User: The target is an exonuclease domain-containing protein from Cyanophyceae.

Target sequence: MKLLIIDTETTDINDAKVCEIAATLYQVSDNVRETGAICSISTVLPVTENPAEFVNGISPELTLNAPGWIAQIFVETLNKMPNAADYAIAFNAEFDAPLVDKLLNTNLNWLCAMKDFDWGYPTKNDSYKLTDLALWMGIGISTVHRAGDDVRLLVECFNRRKQQLPQIVNQAVFVANSPIIEFKAMVGYDNRELAKTAGFYWDGDRKLWTKKLRECRFDEFVKTLKFGVEVI

Starting nanobody, numbered sequentially along the chain: QVQLVESGGGLVQAGGSLRLSCAASGFTFSSTDMAWYRQAPGKEREWVAAISSDGGTTKYADSVKGRFTISRDNAKNTVYLQMNSLKPEDTAVYYCYVLEYLGYWGQGTQVTVSA

In silico complex, binder last:
């Protein structure tokens, strides 16, 4: 099984333009000696503006002045990598997947390393930082906010789990294929804080406390609640 | 699919002017940044000018600043390059490029500036 591990740097959180992309082709095998990173590439991408420059250090002028033949070789290489991989992985695929699919004009089979993978990371939330996961695994962090560095960090998380990776990835595929369901908290006015504490969000338009989960995780989550729910 | 068609090239004397056009299709033009690149004989393709999706930001290579103007018309899905005070060293094939989509080049339009 081959995985395409991807990260992007963007100019903004909303209406983002991709100013850097990094990708690693990673092989997973039952034989640990055949498991690991095969190829890594990274490049800045041309942008007219970068409001995030003070964070990622990428000036628009740098991206625009990159030699055209370098960008063409990188594009040709990046377009071949999706065809070599069974799945694409980003740490937060909800963010990166639409950007990368647009950029490459493709529809990859995405997995989310944060939400679909069971790293054994002790968290009560379904959202956490890659740097917190890496530190918990004992991985040193010197720089962040460059796509190449963040891909290497995620690759190192994979390397710390080489023996378990076939099982971890198969479980992630099962989770990723489970339908997302939305449900509301059946709470009265006096019990609103129970819903908030359990991770529900107030939807002002529908006037309900709502949460979304993969269907495969629903029954276990409901057992933790002190109130009933209704699937919407 | 992304398609780019450049036009407006030709032969012009030094000091003259040309206006290049690029008709774009196959994507949401109003949400994409656009650029012009050029390739002179025996040289690598180089950036010339870039424009943000709303037209609010323009950038120029040092070799063309003050002489070239990039603009766009989002209603017509078209980007333009107004080239003034042309020099023989501006002789090249000029390409339109979509910044948010990797590897989509037009066929280009030839600009030739005679002494």
């Amino acid at each position: 099984m081959k995985l395409l591990i991807i990260d992007t740097e963007t100019t903004d959180i909303n209406d983002a333009k991709v100013c850097e992309i990094a990708a690693t082709l990673y092989q997973v095998s039952d034989n640990v000696r055949e498991t690991g990173a095969i190829c890594s590439i990274s490049t800045v991408l041309p942008v007219t503006e970068n409001p995030a420059e003070f964070v990622n250090g990428i000036s628009p002028e740098l991206t625009l002045n990159a030699p055209g033949w370098i960008a063409q070789i990188f594009v040709e290489t990046l377009n071949k990598m999706p065809n070599a991989a069974d799945y694409a992985i980003a740490f937060n695929a909800e963010f990166d997947a639409p950007l990368v699919d647009k950029l490459l004009n493709t529809n990859l089979n995405w997995l989310c390393a944060m939400k679909d993978f069971d790293w054994g990371y002790p968290t009560k939330n379904d959202s956490y930082k890659l740097t917190d996961l890496a530190l918990w695994m004992g991985i040193g962090i010197s720089t962040v906010h460059r796509a190449g560095d963040d891909v290497r960090l995620l690759v190192e998380c994979f390397n710390r789990r080489k023996q378990q990776l076939p099982q971890i990835v198969n479980q992630a595929v099962f989770v990723a294929n489970s339908p997302i369901i939305e449900f509301k908290a059946m709470v009265g006015y006096d019990n609103r804080e129970l819903a908030k504490t359990a991770g529900f969000y107030w939807d002002g338009d529908r006037k309900l406390w709502t949460k979304k989960l993969r269907e495969c995780r629903f029954d276990e989550f409901v057992k933790t609640l002190k109130f009933g729910v209704e699937v919407i | 699919q992304v398609q780019l068609v450049e036009s407006g090239g030709g032969l012009v004397q030094a000091g003259g002017s040309l206006r290049l056009s690029c008709a774009a299709s196959g994507f949401t033009f109003s949400s994409t940044d656009m650029a012009w690149y050029r390739q002179a004989p025996g040289k690598e393709r180089e950036w010339v000018a870039a424009i943000s999706s709303d037209g609010g930001t323009t950038k120029y290579a040092d070799s063309v600043k003050g002489r070239f103007t990039i603009s766009r018309d989002n209603a017509k899905n078209t980007v333009y390059l107004q080239m003034n005070s042309l020099k023989p060293e501006d002789t090249a094939v000029y390409y339109c490029y979509v910044l948010e989509y990797l590897g989509y080049w037009g066929q280009g339009t030839q600009v030739t500036v005679s002494a």

Expert: All structures and binding outcomes here are computed rather than measured.

User: What does the swap K59L in the binder's CDR2 do?

Expert: Predicted binding is stronger, and this variant becomes the incumbent. K59 forms a salt bridge with target E61 and rests against target L64. Leucine gives up the bridge but touches both L64 and target T48, suggesting that nonpolar packing matters more here than charge. Elsewhere, binder Y37 gains a hydrogen bond to the L64 backbone, while CDR3 loses contacts around target K102, L103 and N105.

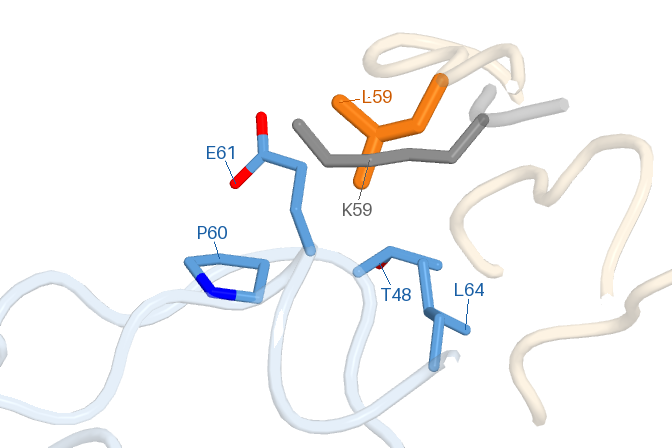
K59L beside target T48, P60, E61 and L64, with the old side chain gray, the new one orange and target residues blue. Throughout, dashed lines are the polar contacts of just the one model drawn; the description keeps to bonds found in a majority of the models.

User: What about A50L, also in CDR2?

Expert: Computed binding drops sharply, so alanine stays. A50 sits against target L64, and with leucine the binder cannot be placed reliably. There is probably room for little more than a methyl group.

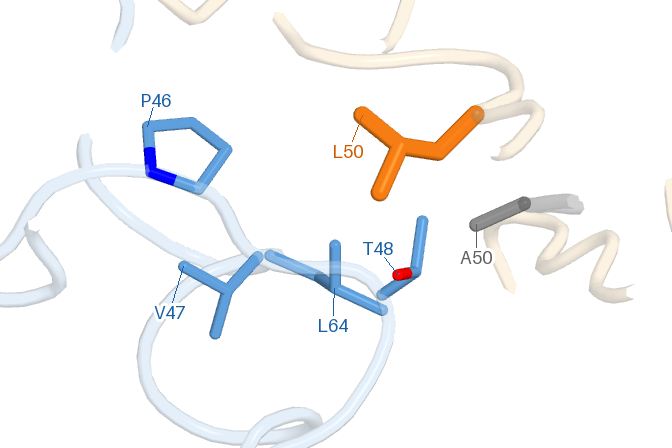
A50L with target P46, V47, T48 and L64.

User: How does D33V/S52H fare?

Expert: It is inferior to the incumbent by the score. In CDR1, D33 makes a salt bridge to target K17 and a hydrogen bond to target T48, whereas valine only grazes T48. In CDR2, histidine turns serine's faint contact with T48 into a hydrogen bond, but binder T57 lets go of target E49. Losing the charge pair may be costly, though the two swaps cannot be separated.

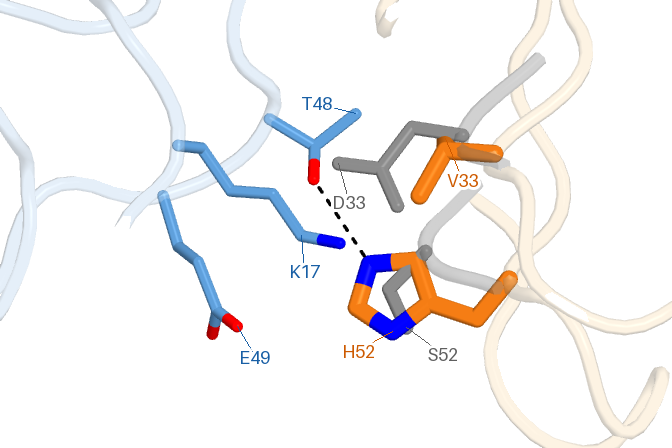
D33V/S52H near target K17, T48 and E49.

User: And L102M/G103Y in CDR3?

Expert: This variant is predicted to bind more weakly and is dropped. Methionine keeps leucine's contacts with target L45, V75 and L103 and adds A71. Tyrosine reaches target V75 and N105, where glycine only brushes target Q72. The added contacts do not explain the decline.

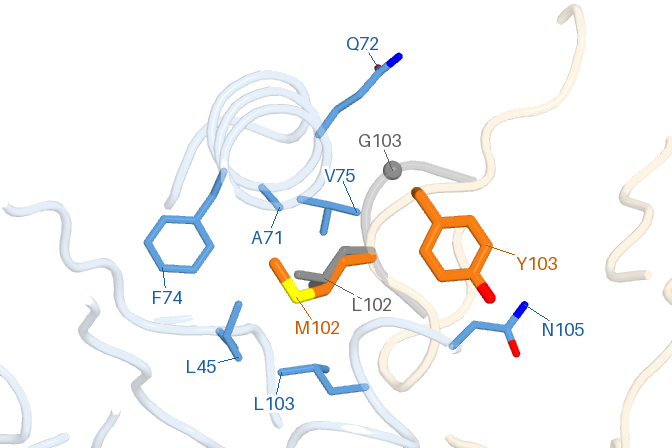
L102M/G103Y among target L45, A71, Q72, V75, L103 and N105.

User: What happens with L59Y?

Expert: Predicted binding is much weaker. The incumbent's leucine lies against target T48 and L64, but tyrosine yields no dependable model of the complex. Its rigid ring may be too bulky.

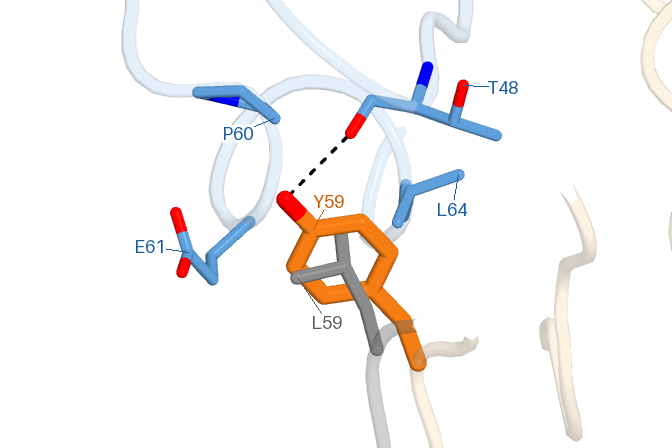
L59Y beside target T48, P60, E61 and L64.

User: And L59F?

Expert: It is far inferior by the score, so L59 remains. Again, leucine's fit against target T48 and L64 gives way to an uncertain placement. Since phenylalanine lacks tyrosine's hydroxyl, the ring itself is the likely problem.

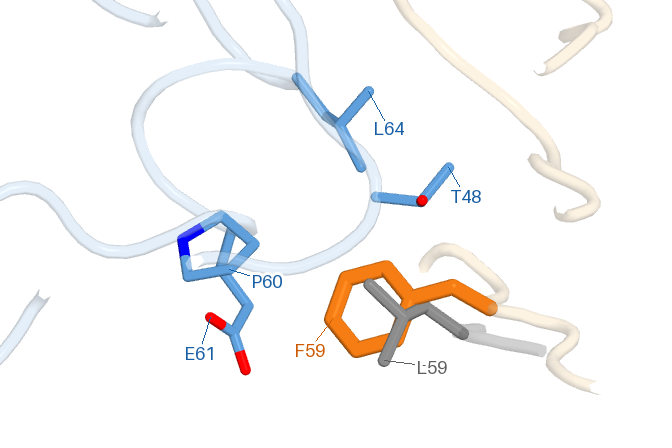
L59F beside target T48, P60, E61 and L64.

User: What does S52Y/S53A do in CDR2?

Expert: Computed binding goes down steeply, and both serines stay. In the incumbent, S52 skims target T48 and E49, while S53 has no consistent partner. The variant has no trustworthy bound structure. Crowding by tyrosine is plausible, but neither swap is tested alone.

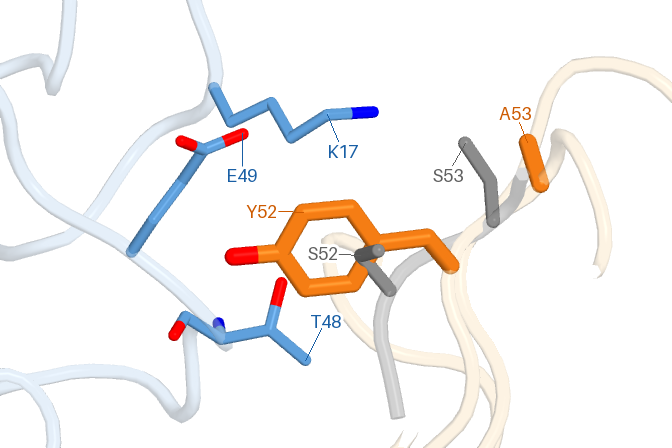
S52Y/S53A near target K17, T48 and E49.

User: How about L99I in CDR3?

Expert: It is predicted to bind more tightly and joins K59L in the incumbent. Leucine touches target P46 and V47, while isoleucine, which branches closer to the backbone, keeps only P46. The binder shifts, bringing its Y37 and Y97 onto target P67 and its W47 onto target E61. Binder E100 loses a salt bridge to target K17, and binder L102 leaves target L45 and L103. The benefit probably comes from the new seating, since aromatic rings pack well against proline.

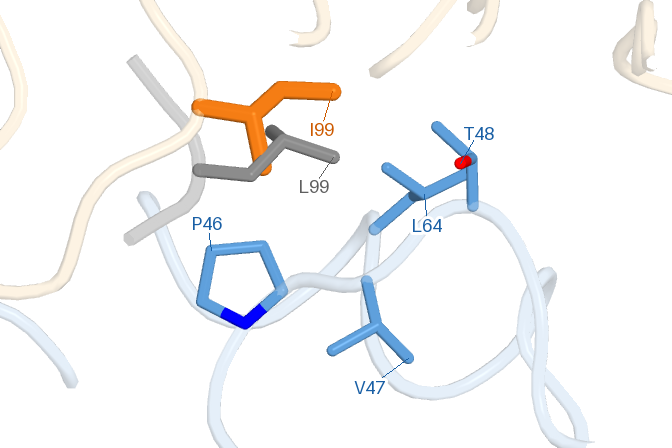
L99I with target P46, V47, T48 and L64.

User: What follows from Y97Q in the same loop?

Expert: Predicted binding is far weaker, so tyrosine is retained. Y97 leans on target P67, whereas glutamine finds no lasting contact. The binder moves, and its Y37 also leaves P67, which supports the idea that aromatic packing there steadies the interface.

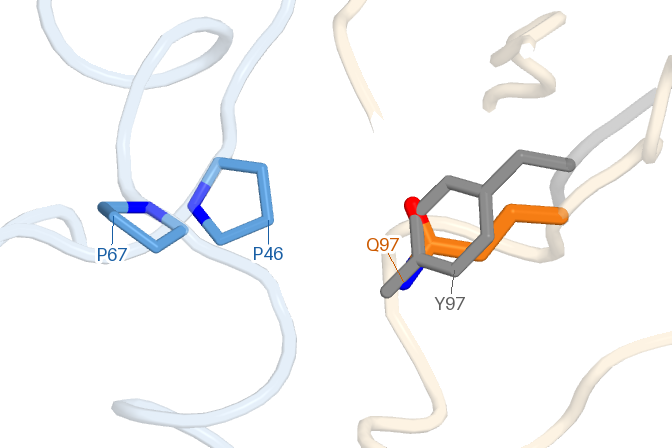
Y97Q near target P46 and P67.

User: What if L59K restores the original lysine?

Expert: That variant is much inferior to the incumbent by the score. Lysine regains the salt bridge to target E61 and touches target P60 and L64, but lacks leucine's contact with target T48. The binder also shifts, taking its Y37 and Y97 off target P67. The charge pair apparently cannot make up for that packing.

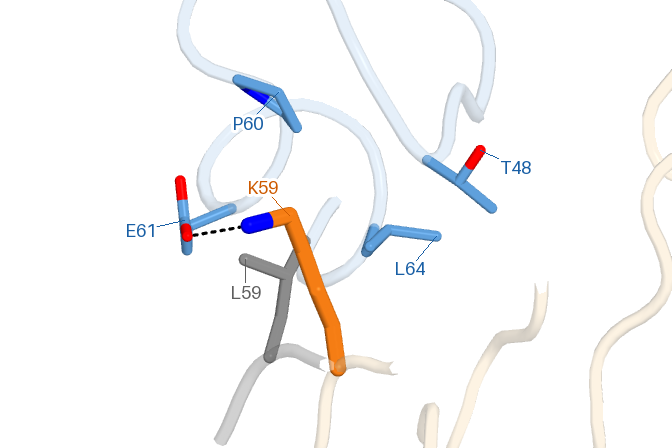
L59K beside target T48, P60, E61 and L64.

User: How does I99Q compare?

Expert: Computed binding falls a long way, and isoleucine stays. Glutamine keeps the contact with target P46 and adds hydrogen bonds to target V47 and T48. However, the binder repositions, and its Y101 comes off target L45 and V75. The new bonds may not repay that loss and the cost of stripping water from an amide.

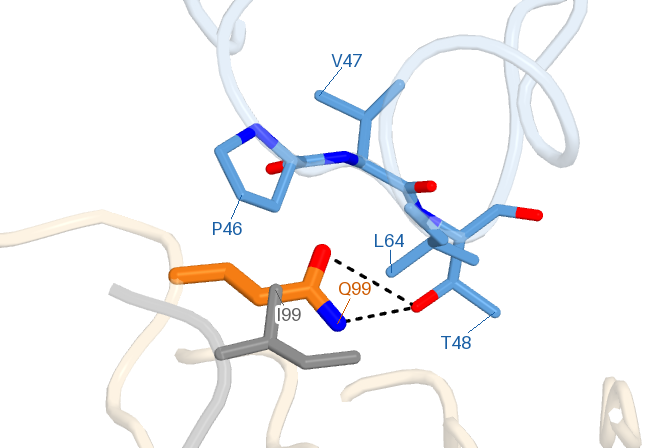
I99Q with target P46, V47, T48 and L64.

User: What about E100S/L102Q in CDR3?

Expert: Computed binding goes up, and both swaps enter the incumbent. Position 100 only brushes target P46, before and after. L102 has just glancing contacts with target Q72, V75 and N79, whereas glutamine hydrogen-bonds to N79. Binder Y101 also gains a bond to N79, and binder I99 reaches target L64. An amide seems to suit this polar spot on the helix, though the credit belongs to the pair.

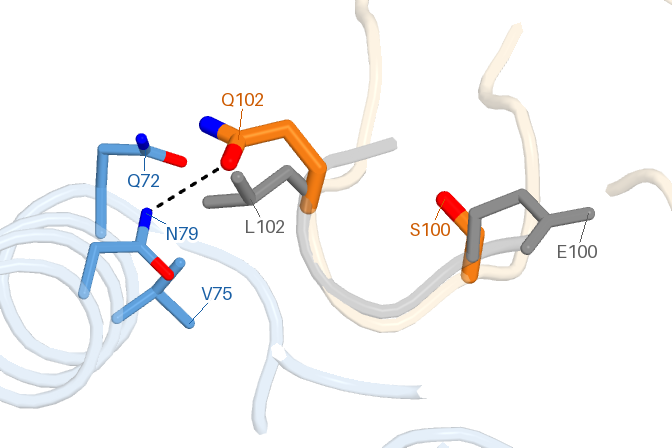
E100S/L102Q with target Q72, V75 and N79.

User: What does D33N do in CDR1?

Expert: It is predicted to bind much more weakly, so aspartate is kept. Asparagine preserves the packing and hydrogen bond with target T48 but loses the salt bridge to target K17. Binder Y101 also loses some contact with target V75 and N79. Because the two side chains are so similar in shape, the negative charge is probably what matters.

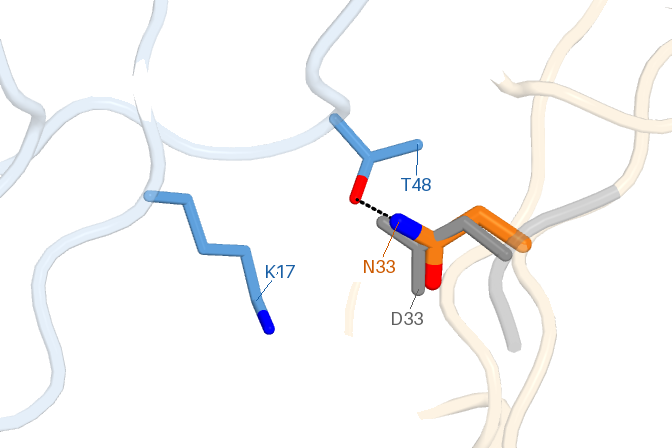
D33N near target K17 and T48.

User: And Y101F in CDR3?

Expert: Predicted binding is essentially unchanged, and the incumbent keeps tyrosine. Either ring nestles among target L45, V75, L78, L103 and L104. Phenylalanine gives up the hydrogen bonds to target N79 and the V75 backbone, so the ring appears to matter more than the hydroxyl.

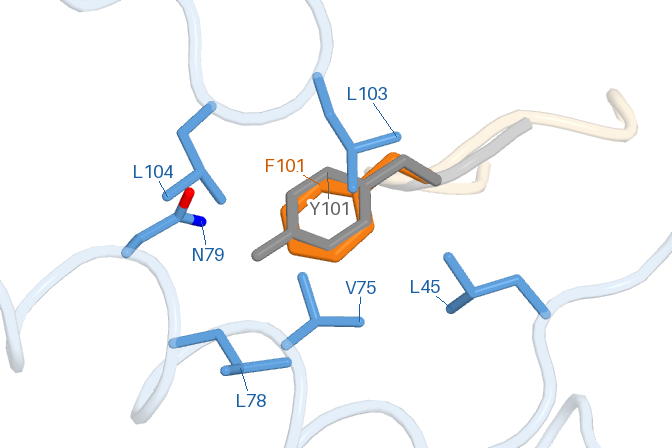
Y101F among target L45, V75, L78, N79, L103 and L104.

User: Which design is best overall?

Expert: The one carrying K59L/L99I/E100S/L102Q. It is far superior to the starting nanobody by the score, and its interface is modelled with confidence.

Its sequence: QVQLVESGGGLVQAGGSLRLSCAASGFTFSSTDMAWYRQAPGKEREWVAAISSDGGTTLYADSVKGRFTISRDNAKNTVYLQMNSLKPEDTAVYYCYVISYQGYWGQGTQVTVSA

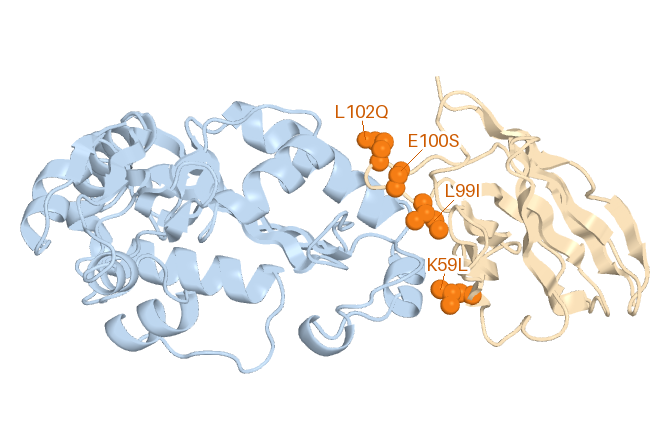
The whole final complex, with the target pale blue, the binder pale orange and the side chains from K59L/L99I/E100S/L102Q as orange spheres.

User: What does this target want from a binder?

Expert: The predictions favor well-fitted nonpolar packing with a few specific polar contacts. An aromatic ring at binder position 101 covers the hydrophobic patch around target L45 and V75. Binder Y37, Y97 and W105 meet target P67, while binder W47, a small A50 and aliphatic L59 and I99 gather around target L64.

Among polar groups, they favor a negative charge at binder position 33, facing target K17. Binder T57 hydrogen-bonds to target E49, and binder Q102, favored together with S100, does the same with target N79.

They argue against bulk at binder position 50, rings or lysine at 59, glutamine at 97 or 99, and a neutral residue at 33. Large side chains at 52 and 103 are also suspect, though they appear only in paired swaps. Extra contacts alone do not ensure stronger predicted binding, especially when they come with a shift that pulls the binder's aromatic residues off the target.